# Minibinder variants against an AraC-type arabinose-binding/dimerisation domain-containing protein

The target was a bacterial AraC-type arabinose-binding/dimerisation domain-containing protein.

Target sequence: MLKRTLAILALGSAVAIGVSAQTNSSAPALYVKGADIAALLQQSLTERPAMGASLITTSDHYRINLITRTEAHGAIVHRPGTELHYIVEGSGVLTTGGTVNRPADGGPATSEGGVSQRVTKGDAILIPEGTPHHYTEVDGAITYLEVRFNVPVE

Starting binder sequence: SDEMTIEDIMKIFRKYLSEKDAEEYVKILEDNKKEDDVVKKLGKGRYFFKMLFKKDGKNYELVIFIEIQENGDVELGIQLKVDNKVVKQVVRQ

Modelled complex:
């Protein structure tokens, strides 16, 4: 298989890219304007009223979203990935853990034996990799910062 | 092989995005993909791809993540930047 490299485009800027590719300089901080985050969240909610998402950043190691849910939803499991929810606005009930059940009729997945916790603005919830989770109650709307990242389990 | 290809990503876009979004993002991939592009596998069912290209004097960055659950559910996100400003995105969970 002949490899055709992005290096042709990168070679056109090789000096700058080579410097940025390398080992001894720190990467710059990512700044994302709050107004832009909010605008993209609102656009997303217009297209999908039940659940809007504004993707702040993603990489091969982490993902950061601002999410608004307006309805309860089915159980979700992520592997890999540990997930922080920090509640920015609103309230609801987050149910975590237990065993995921998929209804035969194709309805939303549920979890049995999990822990339900009422959550509100300012709360933080760390959801370990592989732990089922879902908002089982939403009080109108709930908005949270969602940070998913890979963490060594030992 | 069981690697995820750009063509596999296009199929996923056609299956899971609105027709309008799928058409737009598939065209971006078709127009700018390179033979040595590699979709990175981050774990079982977890994929990440980043594409950098220049068009009409502007720098484009397309970032894609795809997560396929064991039950077949798909989570995906797409973000397009032009000169470091997000101009379009889709997130489906």

All structures and binding effects were computed, not measured.

## A binder loop and the basic patch around target R148

The first mutant carried D36N, in a binder loop. The old aspartate had no assignable contacts, because the starting design could not be placed reliably on the target. Judged against that design, D36N conferred essentially no change in predicted binding. The asparagine found no consistent partner, and the swap was dropped.

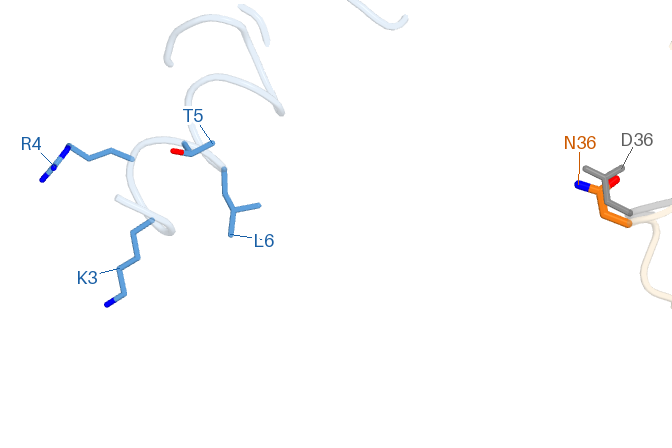
Binder swap D36N, with the old side chain in gray, the new one in orange and target K3, R4, T5 and L6 in blue. Dashes in these pictures mark polar contacts in a single prediction; the text goes by what most predictions agree on, which may be fewer bonds.

R46F replaced an arginine on binder strand 2 whose contacts were likewise undefined. The swap was flagged for a predicted affinity gain, and this mutant became the running best. The phenylalanine rested against target P80 and R148. An arginine here may have been repelled by target R148, so removing the charge could have mattered as much as adding the ring.

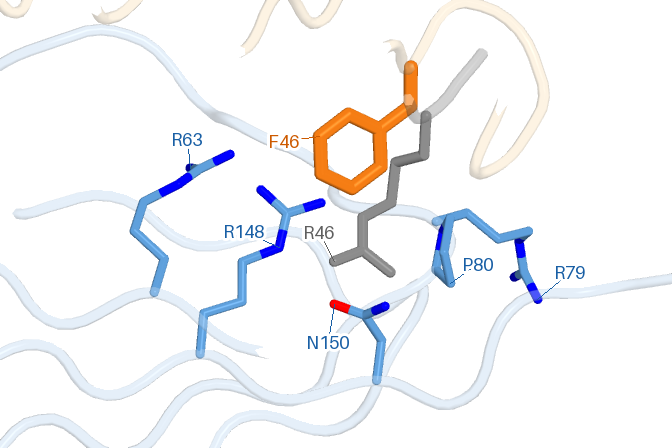
Binder swap R46F beside target R63, R79, P80, R148 and N150.

F65L and E75N were made together. On binder strand 3, F65 had lain against target L55, T58 and R63, while E75 on strand 4 had grazed target R63, I76 and H78. The pair greatly weakened predicted affinity and was discarded. The binder no longer had a reliable placement. Loss of the aromatic ring or of an acid near the basic patch could have been responsible, but the two were not separated.

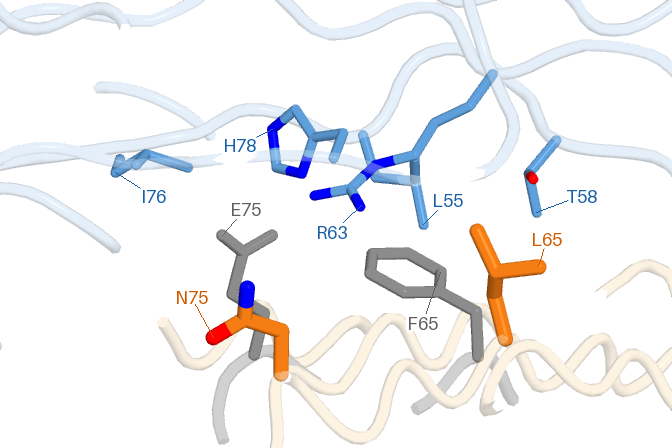
Binder swaps F65L and E75N beside target L55, T58, R63, I76 and H78.

## Binder strand 5 at target R48 and L40

R92I removed an arginine on binder strand 5 that had sat close to the like-charged target R48. In this mutant, the binder's modelled hold on the target was stronger, and the running best now carried R46F and R92I. The isoleucine lay against target R48, and elsewhere binder D73 gained a salt bridge to target R102. The swap probably replaced charge repulsion with contact along the aliphatic stem of the target arginine.

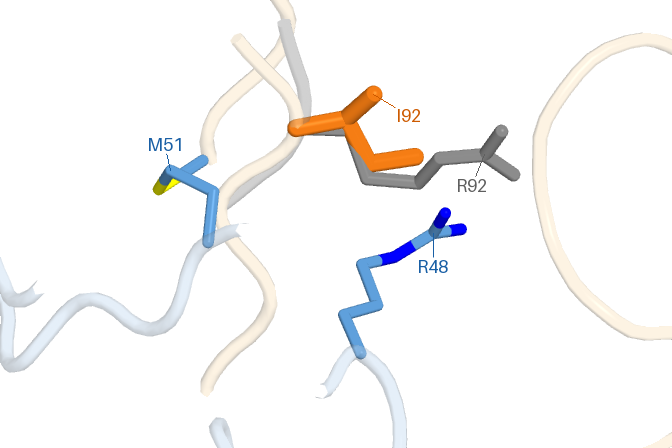
Binder swap R92I beside target R48 and M51.

V86T, on the same strand, altered a valine that had touched target L40. Relative to the running best, it conferred no appreciable change in predicted binding and was not kept. Threonine preserved the contact, presumably because it shares valine's size and branched shape.

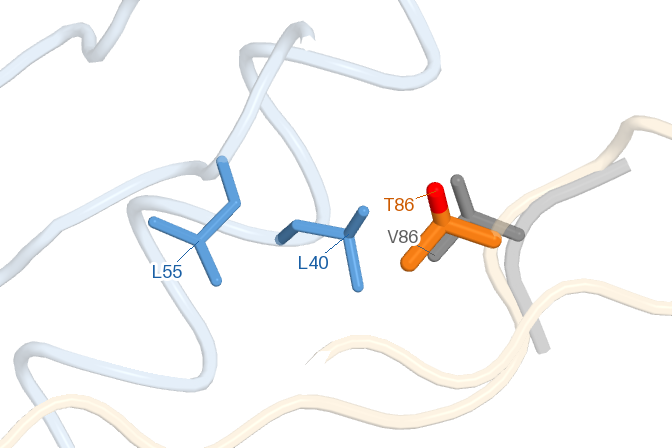
Binder swap V86T beside target L40 and L55.

## The target loops at D60 and P80

F48Y added a hydroxyl to a ring on binder strand 2 that had covered target T58, S59 and D60. It was flagged as about neutral for predicted affinity and set aside. The tyrosine still met target S59 and D60 but not T58, and the bridge from binder D73 to target R102 disappeared. Neither lost contact seemed essential.

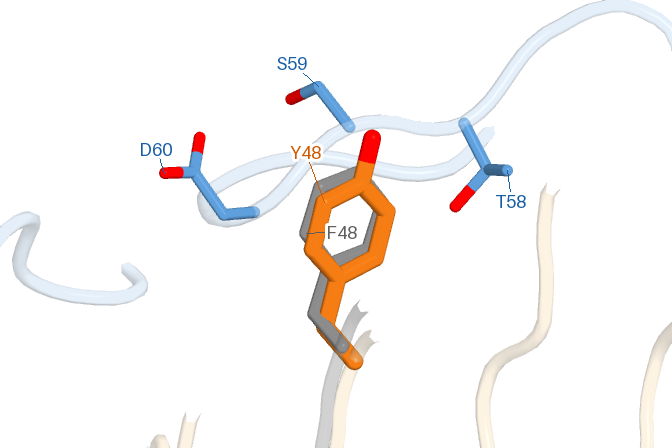
Binder swap F48Y beside target T58, S59 and D60.

L42P replaced a leucine on binder strand 1 that had leaned on target D60. The swap left computed affinity about where it was and was not retained. Proline kept that contact, while target R148 exchanged its contact with binder F46 for a salt bridge to binder E75. Proline often disrupts strands, but this site appeared to tolerate it.

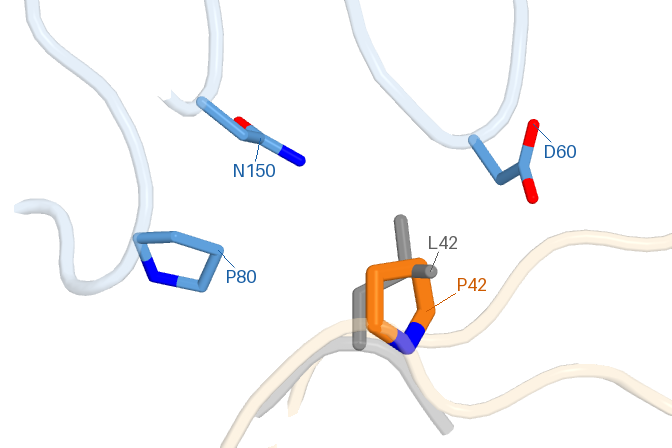
Binder swap L42P beside target D60, P80 and N150.

The next mutant combined F46E and Q79W. Binder F46 had contacted target P80 and R148, and Q79 on binder strand 4 had touched target L55 and hydrogen-bonded to its backbone. The binder's predicted hold was essentially unchanged, so the running best stood.

In a shifted pose, the glutamate stayed against target P80, formed a salt bridge with R148 and bonded to the backbone of R79. The tryptophan covered target L55, T58 and R63, while binder F65 left the first two and met target R148. Binder E75 also bridged to target R148, and target L55 gained contact with binder V86 but lost its backbone bond to binder Q89. Gains and losses may have cancelled.

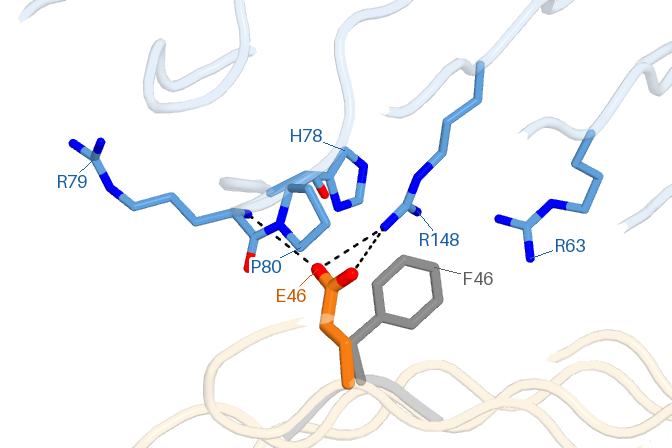
Binder swap F46E beside target R63, H78, R79, P80 and R148.

E67Q neutralised a glutamate on binder strand 3 that had made a hydrogen bond to target H78 and a salt bridge to R148. Judged against the running best, it conferred no real change in modelled binding and was dropped. The pose moved, with the glutamine touching target H78 and bonding to the backbone of R79. Target R148 lost contact with binder F46 and paired with binder E75, suggesting that one acid could stand in for the other.

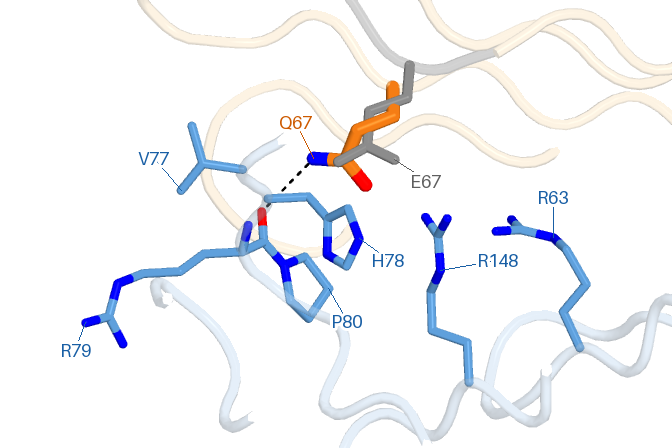
Binder swap E67Q beside target H78, R79, R148 and their neighbours.

F48T removed the binder ring that had spanned target T58, S59 and D60. The swap registered as neutral for predicted affinity and was not carried forward. Threonine hydrogen-bonded to target D60, and binder Q89 lost its bond to the backbone of target L55. Beside this polar loop, a hydrogen bond apparently served about as well as aromatic packing.

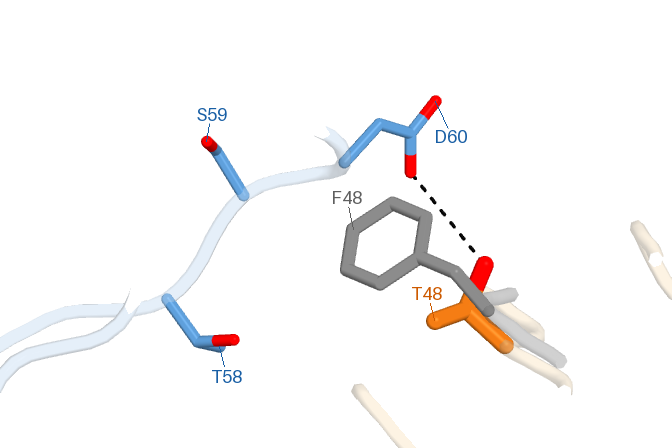
Binder swap F48T beside target T58, S59 and D60.

## The target strand around A53 and L55, and the flanking sites

F48Y was then paired with V91L. Binder F48 had rested on target T58, S59 and D60, and V91 on binder strand 5 had touched target A53. The pair left predicted affinity much as it was and was not adopted. The tyrosine kept the phenylalanine's partners, and the leucine reached target M51 and I67 as well as A53, while binder F65 lost target L55. Broader hydrophobic contact at binder position 91 thus brought no evident benefit.

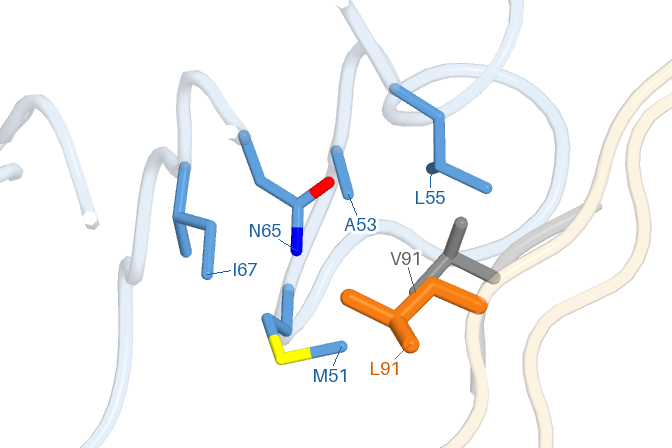
Binder swap V91L beside target M51, A53, L55, N65 and I67.

I92W enlarged the binder residue that had lain against target R48. In this mutant, the binder's computed hold was weaker, and isoleucine was retained. The tryptophan only brushed target R48. Binder Q93 gained a backbone hydrogen bond to that arginine, and binder D73 lost its bridge to target R102. The bulky indole probably fitted less closely than a compact aliphatic side chain.

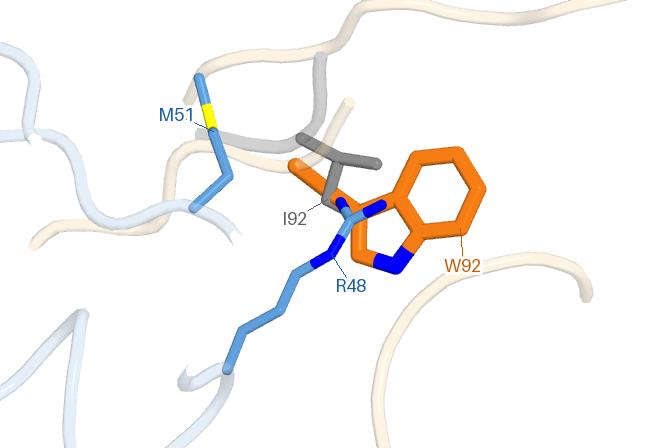
Binder swap I92W beside target R48 and M51.

E67I and Q89T came together. Binder E67 had engaged target H78 and R148, while Q89 on binder strand 5 had touched target L40 and hydrogen-bonded to the backbone of A53 and L55. Compared with the running best, the pair conferred greatly diminished predicted binding and was rejected.

The isoleucine made only glancing contact with target R63, H78 and R148. The threonine kept the bond to target A53 and touched L55, but lost the L55 backbone bond and the L40 contact. Binder E75 bridged to target R148, while binder F46 and F65 lost target R148 and T58, respectively. A nonpolar residue in a polar site, a shortened reach from strand 5, or both could have explained the loss.

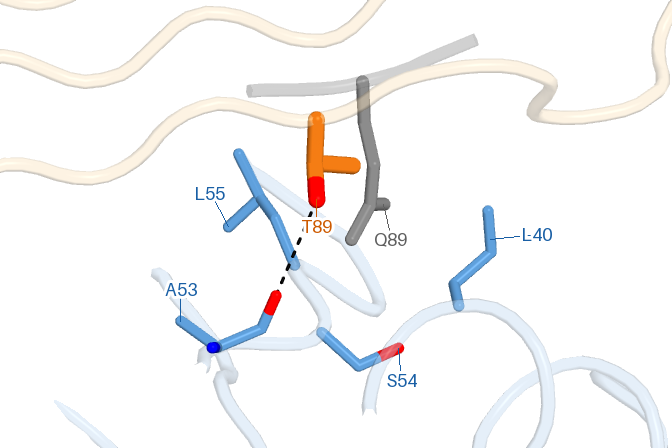
Binder swap Q89T beside target L40, A53, S54 and L55.

K44D reversed the charge of a binder loop residue that had skimmed target R79. It was flagged as making little difference to predicted affinity and was left out. The aspartate remained just as marginal to target R79, probably too peripheral for its charge to count. Binder Q93 also lost a hydrogen bond to target R69.

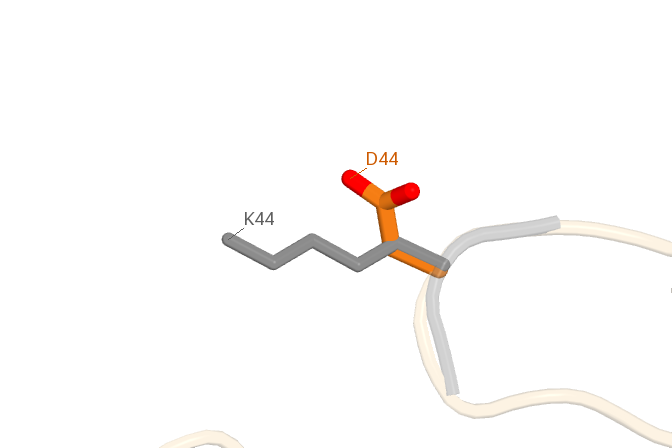
Binder swap K44D, with no target residue near enough to be drawn.

Q89Y replaced the binder glutamine that had touched target L40 and bonded to the backbone of A53 and L55. This single swap sharply weakened predicted affinity and was discarded. The tyrosine lay along target A53, S54 and L55 and hydrogen-bonded to N65, but both backbone bonds and the L40 contact were gone. Binder F65 also lost target L55 and T58. A rigid ring apparently could not replace a flexible amide, which can both donate and accept hydrogen bonds at an exposed backbone.

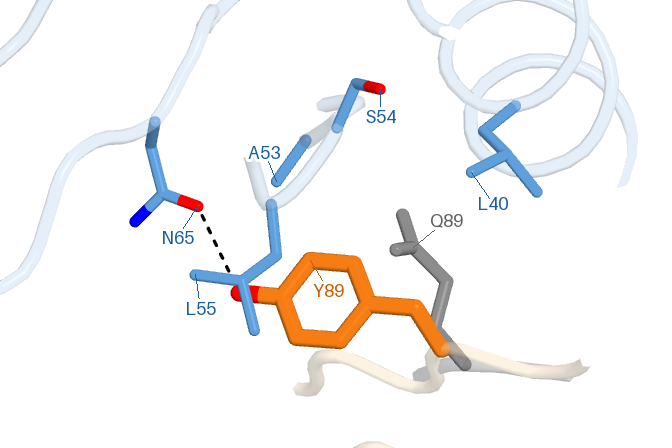
Binder swap Q89Y beside target L40, A53, S54, L55 and N65.

## Binder strands 2 and 3 at target T58 and the P80 loop

F65V and Q69I both altered binder strand 3. F65 had contacted target L55, T58 and R63, and Q69 had hydrogen-bonded to the backbone of target V77. In this mutant, the binder's predicted hold was far weaker, and neither swap was kept. The valine reached only target T58, and the isoleucine scarcely met target V77 and R102. Binder Q93 moved its hydrogen bond from target R69 to N65. Reduced packing and the missing backbone bond were both plausible causes.

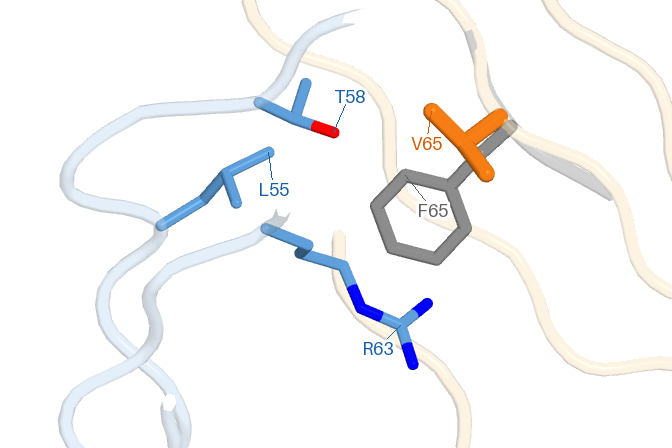
Binder swap F65V beside target L55, T58 and R63.

F46S and V63S introduced serines where binder F46 had touched target P80 and R148 and binder V63 had touched target T58. Judged against the running best, the pair conferred improved predicted binding, and both swaps were kept.

Binder S46 only grazed target R79 and P80, as binder S63 did target T58. Binder L42 now reached target P80, and binder E75 bridged to target R148. Meanwhile, binder F65 lost target L55 and T58, and binder D73 lost its bridge to target R102. Smaller side chains may have let the sheet settle differently, but the contacts did not clearly explain the gain, and neither swap was tested alone.

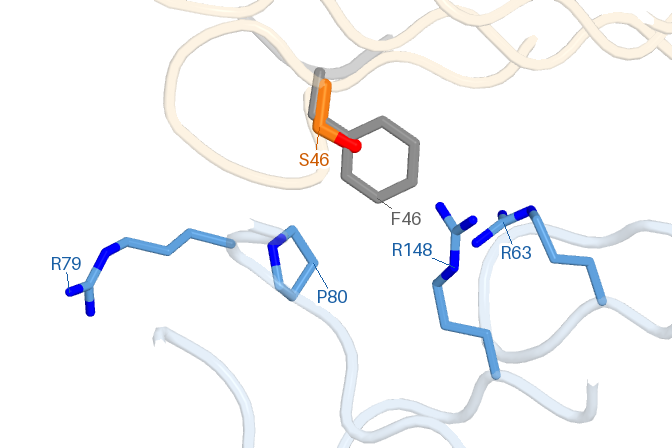
Binder swap F46S beside target R63, R79, P80 and R148.

## The whole interface

The best design overall differed from the start by R46S, V63S and R92I. Its predicted binding was far better, and its interface was modelled with confidence.

Final binder sequence: SDEMTIEDIMKIFRKYLSEKDAEEYVKILEDNKKEDDVVKKLGKGSYFFKMLFKKDGKNYELSIFIEIQENGDVELGIQLKVDNKVVKQVVIQ

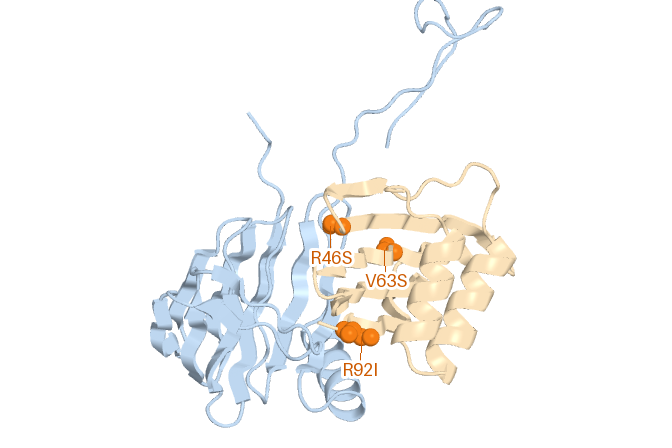
The final complex, with the target in pale blue, the binder in pale orange and side chains that differ from the start as orange spheres.

The predictions favored a binder that presented its sheet to the target. On binder strand 5, the clearest preferences were glutamine at 89, bonding to the backbone of target A53 and L55, and a compact hydrophobic residue at 92 against target R48. Binder V86 and V91 added packing against target L40, A53 and L55 and tolerated conservative swaps.

On binder strand 3, the predictions favored phenylalanine at 65 against target R63, glutamate or glutamine at 67 beside target H78 and R79, and glutamine at 69 for the backbone of target V77. The losses supporting these choices all came from paired swaps, so individual contributions remained uncertain. In the final model, binder E67 and E75 both formed salt bridges with target R148. Nearby, binder position 46 accepted varied replacements for arginine and did best as serine, together with serine at 63. Binder positions 36, 42, 44 and 48 were indifferent to the swaps tried.

The predictions disfavored arginine at binder positions 46 and 92, where it faced target arginines, and bulky aromatics at 89 and 92. They also disfavored mutants that shrank binder F65 or put isoleucine in place of the hydrogen-bonding residues at 67 and 69.